Antibody Fv designs against sulfur carrier protein ThiS

The starting design was an antibody Fv modelled against the sulfur carrier protein ThiS from Spirosomataceae. It sat on the target mainly through its three light-chain CDR loops, with heavy-chain CDR-H3 alongside. Nothing here was measured: the structures were computed, and every statement about binding was inferred from them.

Target sequence: MTIFVNNQPVELTGKLTIPQLLRDQQVAHLKGLAIAINDFVITKSDWEQVVFQENDQVTIIRASQGG

Starting design: VH: QVQLQQPGAELVKPGASVKLSCKASGYIYDDDLIHWVKQRPGHGLEWIGEILLSDGTANYNEKIQKKATLTADKSSSTAFMQLSSLTSEDSAVYYCARSRKGRAIKVWGAGTTVTVSS VL: DILLTQSPAILSVSPGERVSFSCRASQSVLFFVHWYQQRTNGSPRLLIKYEDVLMSGIPSRFSGSGSGTDFTLSINSVESEDIANYYCQQDFTTPFTFGSGTKLEIK

Backbone model:
């Protein structure tokens, strides 16, 4: 199954959660992280429950840290 | 809803083996993992490994030599951990715990107290 | 292996006080830290997952914060039922590891 993370294709070989996607993408050290799927924001409390679908457009949004 | 049943205690002799069981009840998903965690007094919690109930694929903490062997019986929704060549260092409470793959460990059994005594 | 260092080993406070538990990772674990409560003769109970997500059924006096390598569990007004050991755990990479624990005592 193929999804798109910040417009880059990512091949999924099984059931993957948002936390596992972030682990695999090495998304580290960024405060203010937000996740949207098909322009719909997914709150952190719901991340484990999301089931990806073919061609989902996943946006990883990070805020710049001040200072 | 999901619960994990473990026997309460096992008394075994040094050098022997013991097989601990962990029976899952409730709805079982194809991606259910059973984790095993050792707790000795004064030593905190130590992750031993995990096993996928659906097919028996296991991953071990490599730091812990091949002390433990994990197996699963899908038809009975039961995971097993066999501990071999027991010494006093193996006396501990052994928990099984459940997560789905890629999720945090949430459900814990009551633990089995293993006592290795002459 | 990622070492989780918890300090102090024992916290002794009066009812109603605020208390904070520290967990430091030997390398970054992002937000992949979970907190467990274990009462005497009890099994671990998941309080907070992914640094700051409070589990359903856990009182709102519990909260979590931090990121990367430094993590904090807080109780804003300690109650007698909170007497327990508290453990942090990381699942960023295998082997999964637990902190050494902090025991909360009520004066």
């Amino acid at each position: 199954m193929t999804i798109f993370v910040n417009n880059q294709p990512v091949e999924l070989t099984g059931k993957l959660t948002i936390p596992q996607l972030l682990r695999d993408q090495q998304v580290a050290h960024l405060k203010g992280l937000a996740i949207a799927i098909n322009d719909f924001v997914i709150t952190k409390s719901d991340w484990e429950q999301v089931v990806f679908q073919e061609n989902d457009q996943v946006t990883i949004i990070r805020a710049s840290q001040g200072g | 809803q999901v619960q994990l049943q473990q026997p309460g205690a096992e008394l075994v002799k040094p050098g022997a083996s013991v097989k601990l069981s962990c029976k899952a009840s409730g709805y079982i998903y194809d991606d259910d993992l059973i984790h095993w965690v050792k707790q000795r007094p004064g030593h905190g919690l130590e992750w031993i490994g995990e096993i996928l109930l659906s097919d028996g694929t296991a991953n071990y903490n490599e730091k812990i030599q091949k002390k433990a062997t994990l197996t699963a019986d899908k038809s009975s929704s039961t995971a097993f951990m066999q501990l071999s060549s027991l010494t006093s260092e193996d006396s501990a409470v052994y928990y099984c715990a459940r997560s789905r793959k890629g999720r945090a460990i949430k459900v814990w059994g009551a633990g089995t107290t293993v006592t290795v005594s002459s | 292996d990622i070492l989780l260092t918890q300090s102090p080993a024992i916290l002794s406070v009066s009812p109603g006080e605020r208390v904070s538990f520290s967990c430091r990772a030997s390398q970054s674990v992002l937000f992949f830290v979970h907190w467990y409560q274990q009462r005497t003769n009890g099994s671990p109970r998941l309080l907070i997952k992914y640094e700051d997500v409070l589990m359903s059924g856990i009182p709102s006096r519990f909260s979590g914060s931090g990121s990367g390598t430094d993590f904090t569990l807080s109780i804003n007004s300690v109650e007698s039922e909170d007497i327990a050991n508290y453990y942090c755990q990381q699942d960023f990479t295998t082997p999964f590891t637990f902190g050494s624990g902090t025991k909360l005592e009520i004066k």

Residues are numbered sequentially along each chain, without an antibody numbering scheme. In CDR-L1, light-chain Leu30 lay against target Val27 and Ala28, light-chain Phe31 against target Leu22 and Trp47, and light-chain Phe32 against target Pro19 and Arg23. Light-chain Asp91 and Phe92 also met that arginine. Target Glu48 was held by light-chain Lys49 and Tyr50 and heavy-chain Arg103 and Ala104, while target Lys44 formed salt bridges with light-chain Glu51 and Asp52. Heavy-chain Gly102 hydrogen-bonded to target Thr17, and heavy-chain Arg100 sat near the like charge of target Lys15. A script chose the swaps, and each mutant was built on and compared with the best design so far, called the incumbent.

Light-chain p.Phe92Tyr, in CDR-L3, left predicted binding about the same, and the starting design remained the incumbent. The phenylalanine had rested against target Arg23 and made a backbone hydrogen bond to it. Tyrosine kept the packing without the bond, and its added hydroxyl found no steady partner on the target.

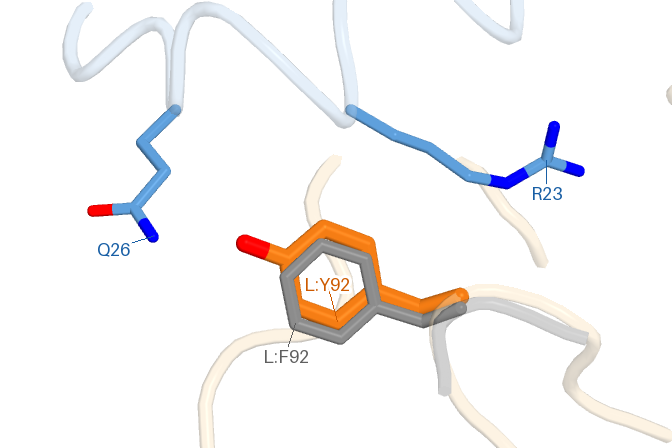
Light-chain p.Phe92Tyr is shown with the old side chain in gray, the new one in orange, and target Arg23 and Gln26 in blue. Dashes in these pictures mark polar contacts in a single prediction; some don't hold up in repeat predictions, and the text doesn't count them.

With light-chain p.Val29Ile, in CDR-L1, predicted binding was stronger, and this mutant became the incumbent. Neither residue made steady contact with the target, and neighboring light-chain Leu30 lost its contact with target Val27, so the contacts did not explain the gain. The slightly larger side chain may have altered how the loop was supported, but that is conjecture.

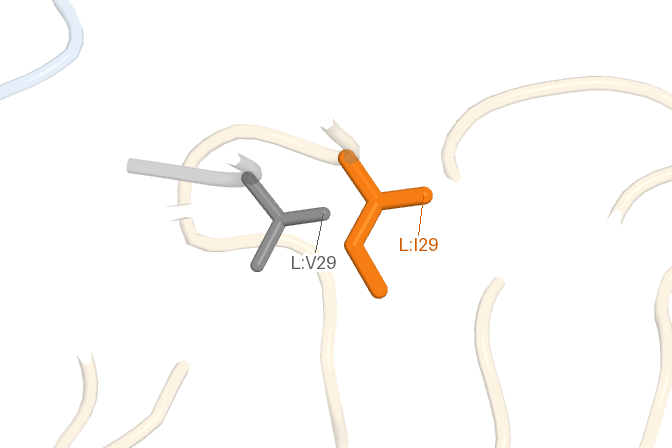
Light-chain p.Val29Ile is shown with no target residue near enough to draw.

Light-chain p.Tyr50Arg, in CDR-L2, weakened predicted binding and was dropped. The tyrosine had lain against target Pro19 and Glu48 and hydrogen-bonded to the glutamate. Arginine still touched target Pro19, formed a salt bridge with target Glu48 and made a backbone hydrogen bond to target Lys44, but heavy-chain Gly102 lost its bond to target Thr17. The new charge pair apparently could not replace the ring's fit, perhaps because light-chain Lys49 already offered that glutamate a countercharge.

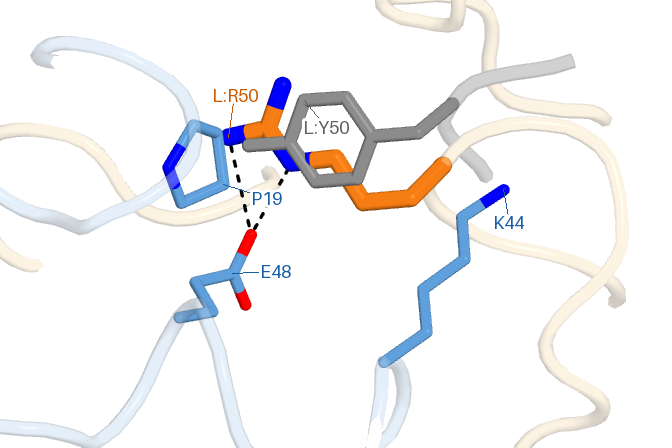
Light-chain p.Tyr50Arg is shown with target Pro19, Lys44 and Glu48.

Light-chain p.Phe32Asn, in CDR-L1, made predicted binding far weaker. The phenylalanine had covered target Pro19 and Arg23, both natural partners for an aromatic face, since proline presents a nonpolar ring and arginine a long chain with a flat, charged tip. The mutant could not be placed reliably on the target, so its contacts were unknown. A short polar amide was probably a poor substitute for the ring.

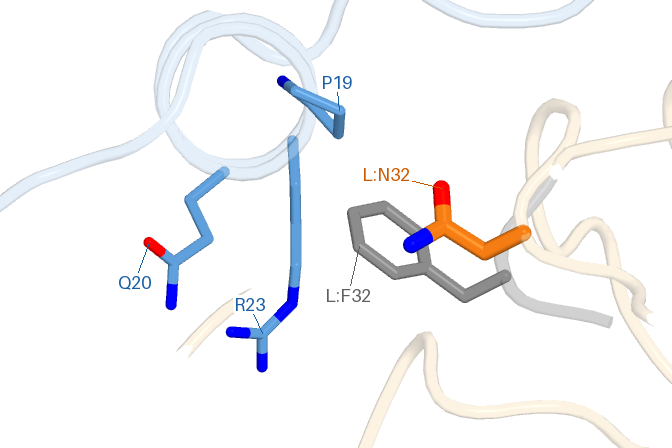
Light-chain p.Phe32Asn is shown with target Pro19, Gln20 and Arg23.

Light-chain p.Phe32Glu also gave much weaker predicted binding than the incumbent. Glutamate could in principle pair with target Arg23, yet it only grazed that residue and target Pro19, and the bond from heavy-chain Gly102 to target Thr17 disappeared. The swap likely gave up packing while bringing in a charge that is costly to strip of water.

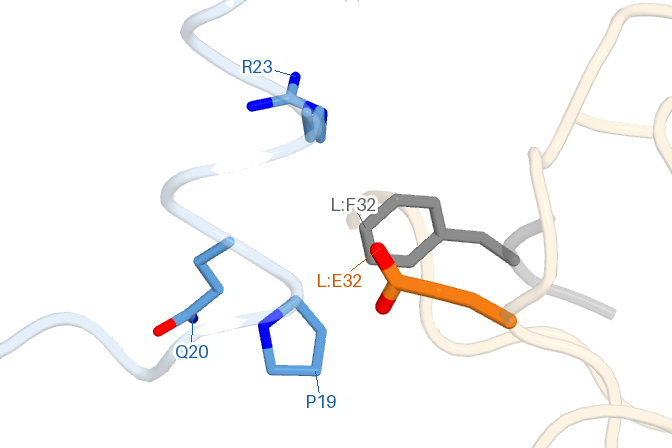
Target Pro19, Gln20 and Arg23 are drawn around light-chain p.Phe32Glu.

For light-chain p.Phe32Gln, predicted binding was weaker. Glutamine made only glancing contact with target Pro19 and Arg23, where the ring had lain against both. Being neutral and longer than asparagine may have made its penalty milder, but it did not restore the packing.

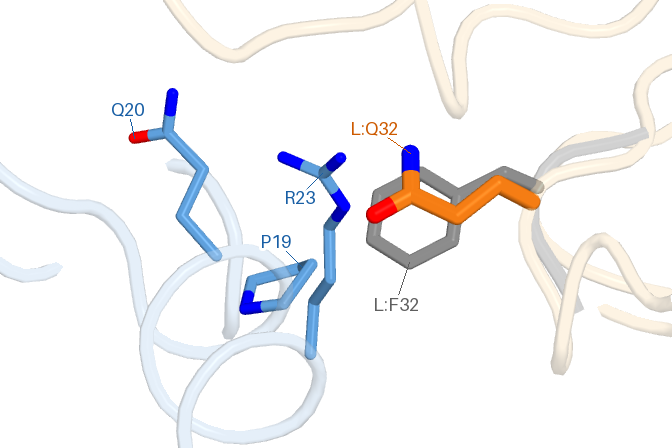
Light-chain p.Phe32Gln appears beside target Pro19, Gln20 and Arg23.

Light-chain p.Phe32Arg weakened predicted binding sharply, so the incumbent kept its phenylalanine. No dependable bound arrangement emerged to compare with the ring's contacts. A positive charge facing target Arg23 may have added repulsion to the loss of aromatic packing.

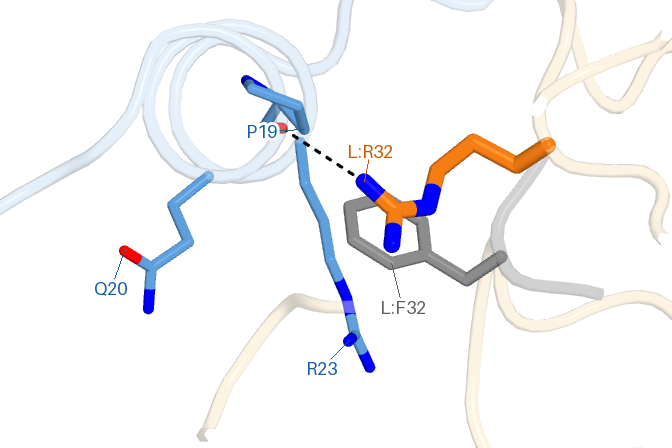
Light-chain p.Phe32Arg is drawn with target Pro19, Gln20 and Arg23.

Heavy-chain p.Arg103Lys, in CDR-H3, made no appreciable difference to predicted binding and was not kept. Like arginine, lysine lay against target Glu48 and hydrogen-bonded to its backbone, and it also reached target Thr17. Elsewhere, light-chain Leu30 regained target Val27 and light-chain Phe31 picked up target Leu33, while light-chain Phe92 lost its backbone bond to target Arg23. The two long, positive side chains seemed to do much the same job.

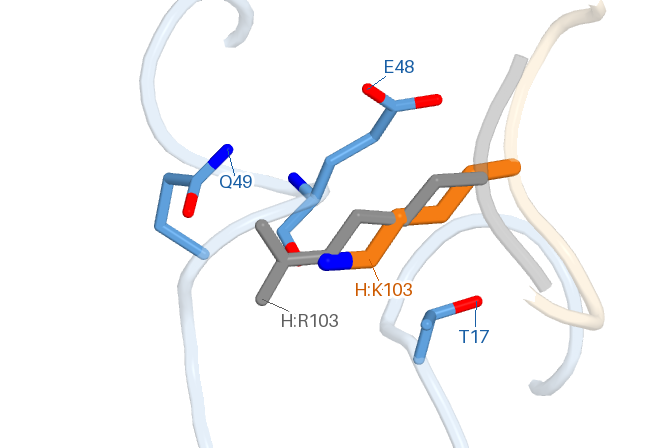
Heavy-chain p.Arg103Lys is shown with target Thr17, Glu48 and Gln49.

After light-chain p.Phe92Leu, predicted binding was essentially unchanged, and the incumbent stood. Leucine hardly reached target Arg23, giving up the phenylalanine's close packing and backbone hydrogen bond. Together with the tyrosine result, this suggested that those contacts contributed little, however useful they looked in the model.

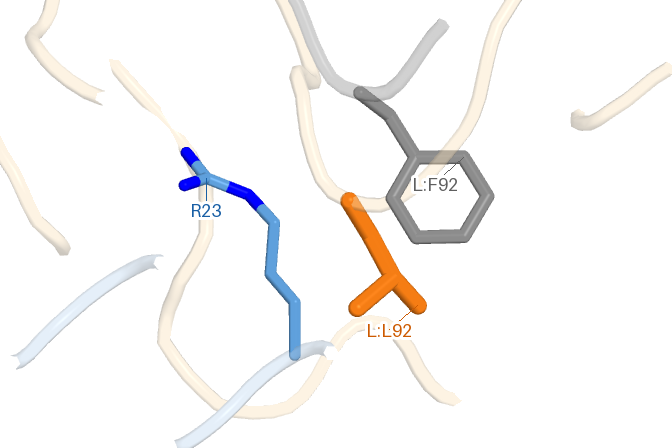
Light-chain p.Phe92Leu appears beside target Arg23.

Light-chain p.Tyr50Asn led to far weaker predicted binding. The tyrosine had spanned target Pro19 and Glu48, whereas the mutant's position on the target was too uncertain for contacts to be read. Asparagine can donate a hydrogen bond, but it probably lacked the reach and flat surface to serve both partners.

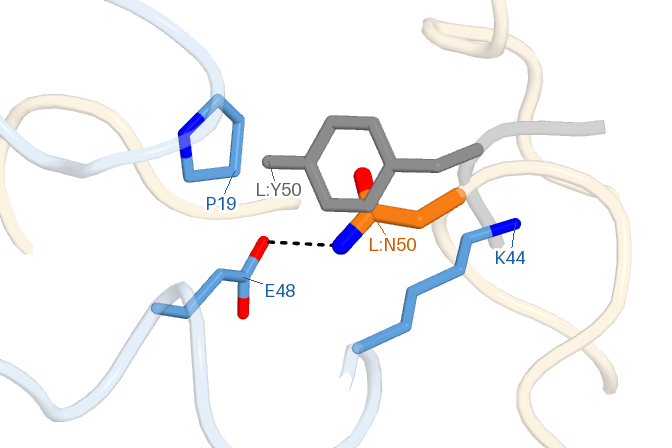
Light-chain p.Tyr50Asn is drawn with target Pro19, Lys44 and Glu48.

Light-chain p.Tyr50Val likewise left predicted binding much weaker, again without a trustworthy model of the complex. Valine is nonpolar but short, and its side chain cannot hydrogen-bond to target Glu48 as tyrosine had. Hydrophobic character alone appeared insufficient here.

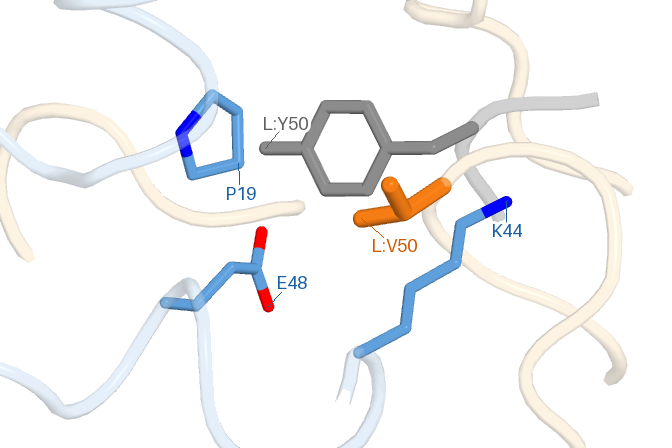
Target Pro19, Lys44 and Glu48 are drawn around light-chain p.Tyr50Val.

With light-chain p.Tyr50Glu, predicted binding was far weaker, and tyrosine stayed in the incumbent. This mutant had no reliable placement either. Glutamate would have removed the ring from target Pro19 and set a negative charge near target Glu48, a plausible but unconfirmed reason for the loss.

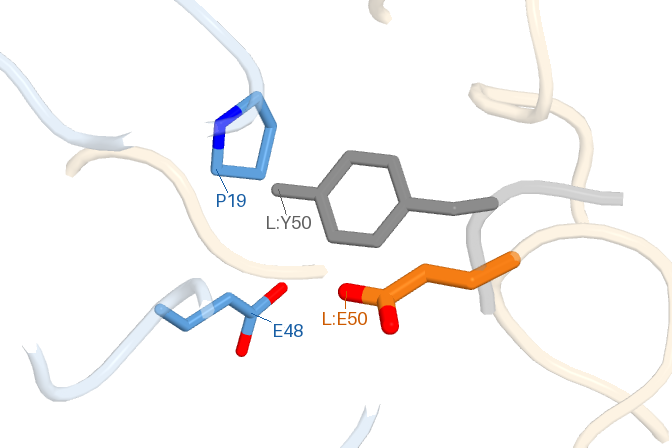
Light-chain p.Tyr50Glu is shown with target Pro19 and Glu48.

Heavy-chain p.Gly102Pro, in CDR-H3, gave weaker predicted binding and was set aside. Glycine had made a backbone hydrogen bond to target Thr17, which proline exchanged for packing against target Thr17 and Gln20. Heavy-chain Arg103 gained a hydrogen bond to target Gln49, while light-chain Lys49 stopped packing against target Glu48. Proline has no backbone amide hydrogen and restricts the shape of a loop, and either feature could have outweighed the added contacts.

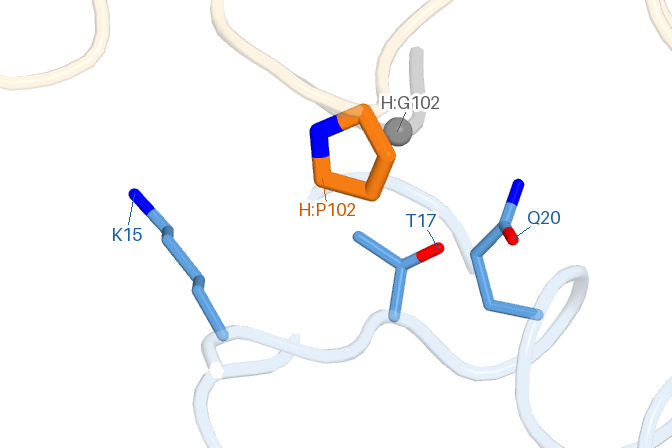
Heavy-chain p.Gly102Pro appears with target Lys15, Thr17 and Gln20.

Light-chain p.Leu30Met, in CDR-L1, made predicted binding far stronger. This mutant became the incumbent, carrying light-chain Ile29 with it. In the previous incumbent the leucine had touched target Arg23 and Ala28. Methionine kept the arginine contact and traded the alanine for target Leu22 and the target's own Leu30. Its unbranched, flexible side chain probably let it settle against these larger nonpolar residues in a way that branched leucine could not.

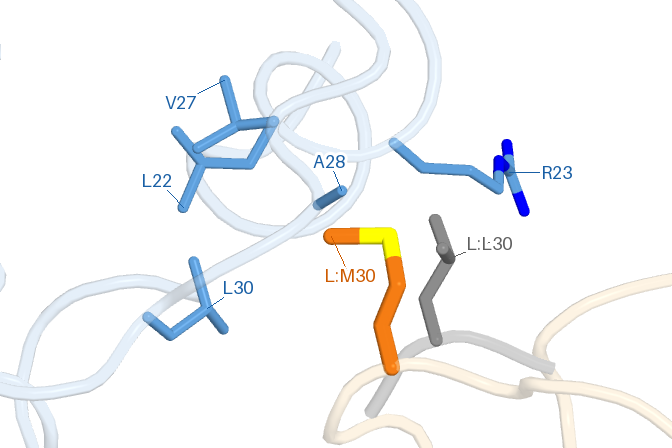
Light-chain p.Leu30Met is shown with target Leu22, Arg23, Val27, Ala28 and Leu30.

Heavy-chain p.Arg103Leu left predicted binding level with the new incumbent and was not adopted. Arginine had lain against target Glu48 and Gln49 and bonded to the glutamate's backbone, whereas leucine touched target Thr17, Pro19 and Glu48 without that bond. Heavy-chain Gly102 switched its backbone bond from target Thr17 to Arg23, and heavy-chain Arg100 came near the like-charged target Lys15. Light-chain Met30 lost target Arg23, and light-chain Phe31 exchanged target Pro19 for Leu33. The new nonpolar contacts may have roughly offset the losses.

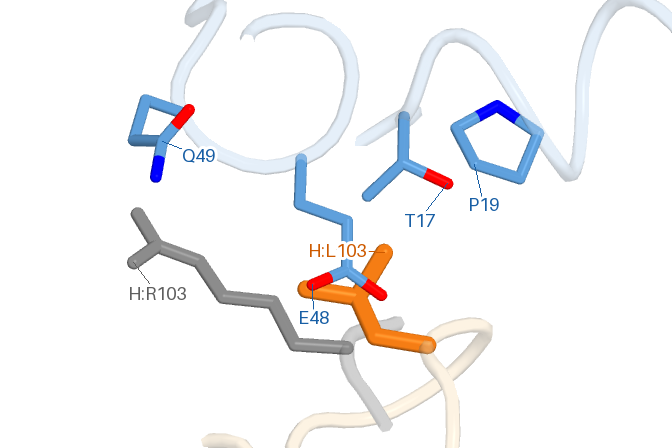
Heavy-chain p.Arg103Leu is drawn with target Thr17, Pro19, Glu48 and Gln49.

For heavy-chain p.Arg103Phe, predicted binding came out weaker, so arginine remained. Phenylalanine touched the same target residues as leucine had and also lacked the bond to the backbone of target Glu48. The surrounding shifts were similar, except that light-chain Phe31 did not gain target Leu33 and heavy-chain Asp31 formed a salt bridge with target Lys15. The contacts did not clearly explain the different outcome, although a bulky, rigid ring may have been harder to accommodate.

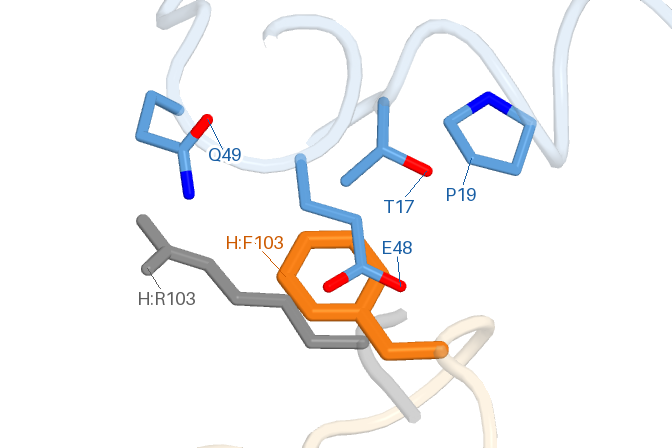
Target Thr17, Pro19, Glu48 and Gln49 are drawn around heavy-chain p.Arg103Phe.

Light-chain p.Phe32Trp produced much weaker predicted binding and was discarded. Tryptophan kept the phenylalanine's contacts with target Pro19 and Arg23 and added target Gln20. Light-chain Met30 gained target Val27, while heavy-chain Arg103 lost target Gln49. Those changes did not account for so large a drop. Read with the polar swaps at this position, the result suggested a site sensitive to size and shape as well as aromatic character.

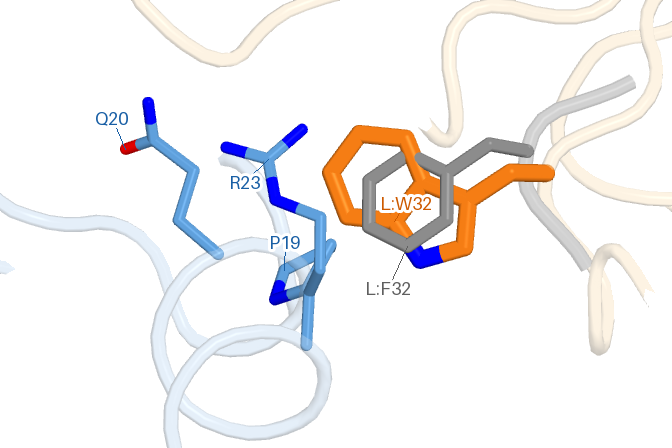
Light-chain p.Phe32Trp is shown with target Pro19, Gln20 and Arg23.

Light-chain p.Phe31Leu, in CDR-L1, greatly weakened predicted binding, and the incumbent was retained. The phenylalanine had reached across a nonpolar patch made of target Pro19, Leu22, Leu30 and Trp47, of which leucine kept only Leu30 and Trp47. Heavy-chain Arg103 lost target Gln49, and light-chain Met30 exchanged target Arg23 for Val27. Light-chain Glu51 gained a salt bridge with target Lys44 and light-chain Asp91 a backbone bond to target Arg23, but these polar gains apparently could not make up for the poorer coverage of the patch.

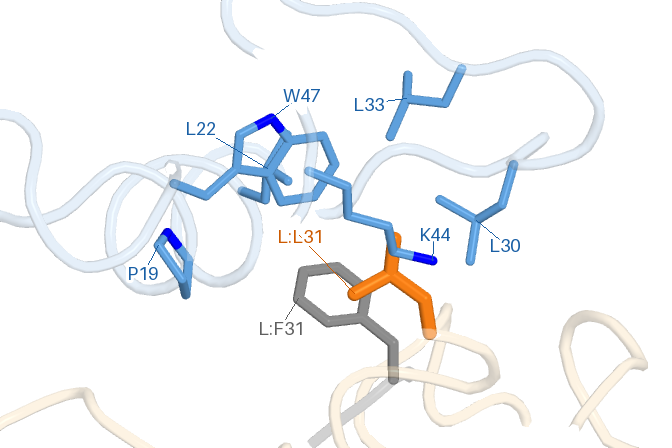
Light-chain p.Phe31Leu appears with target Pro19, Leu22, Leu30, Leu33, Lys44 and Trp47.

The best design overall carried light-chain p.Val29Ile and p.Leu30Met, with the heavy chain unchanged. Its predicted binding was far stronger than that of the starting design, and its interface was modelled with moderate confidence.

Final design: VH: QVQLQQPGAELVKPGASVKLSCKASGYIYDDDLIHWVKQRPGHGLEWIGEILLSDGTANYNEKIQKKATLTADKSSSTAFMQLSSLTSEDSAVYYCARSRKGRAIKVWGAGTTVTVSS VL: DILLTQSPAILSVSPGERVSFSCRASQSIMFFVHWYQQRTNGSPRLLIKYEDVLMSGIPSRFSGSGSGTDFTLSINSVESEDIANYYCQQDFTTPFTFGSGTKLEIK

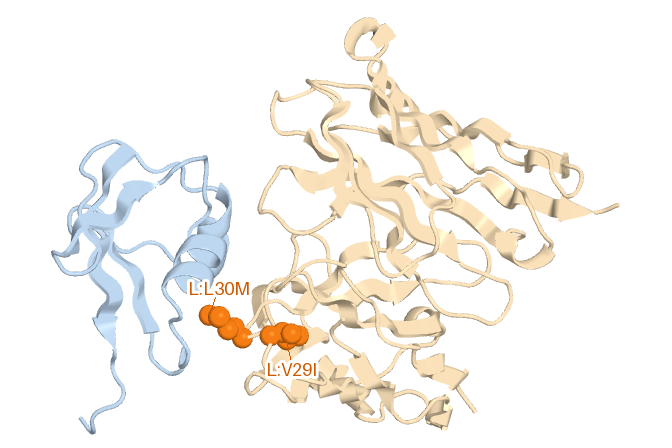
The whole final complex is shown with the target in pale blue, the binder in pale orange, and the side chains that differ from the start as orange spheres.

Against this target, the predictions favored close nonpolar packing by CDR-L1. That meant a flexible methionine at light-chain position 30 reaching target Leu22 and Leu30, a phenylalanine at light-chain position 31 spanning those leucines and target Pro19 and Trp47, and another phenylalanine at light-chain position 32 over target Pro19 and Arg23. Isoleucine was preferred to valine at light-chain position 29, despite making no steady target contact. In CDR-L2, light-chain Tyr50, which combined packing with a hydrogen bond to target Glu48, outperformed every replacement tried. Salt bridges from light-chain Lys49 to target Glu48 and from light-chain Asp52 to target Lys44 accompanied this core, although no swap tested their worth.

The predictions allowed more freedom at light-chain position 92, which accepted tyrosine or leucine, and at heavy-chain position 103, which accepted lysine or leucine but fared worse with phenylalanine. They disfavored proline in place of heavy-chain Gly102, shrinking light-chain Phe31 to leucine, short or charged replacements for light-chain Tyr50, and polar, charged or larger replacements for light-chain Phe32. Above all, they favored keeping the well-fitted rings, even where a nearby target charge seemed to invite a salt bridge instead.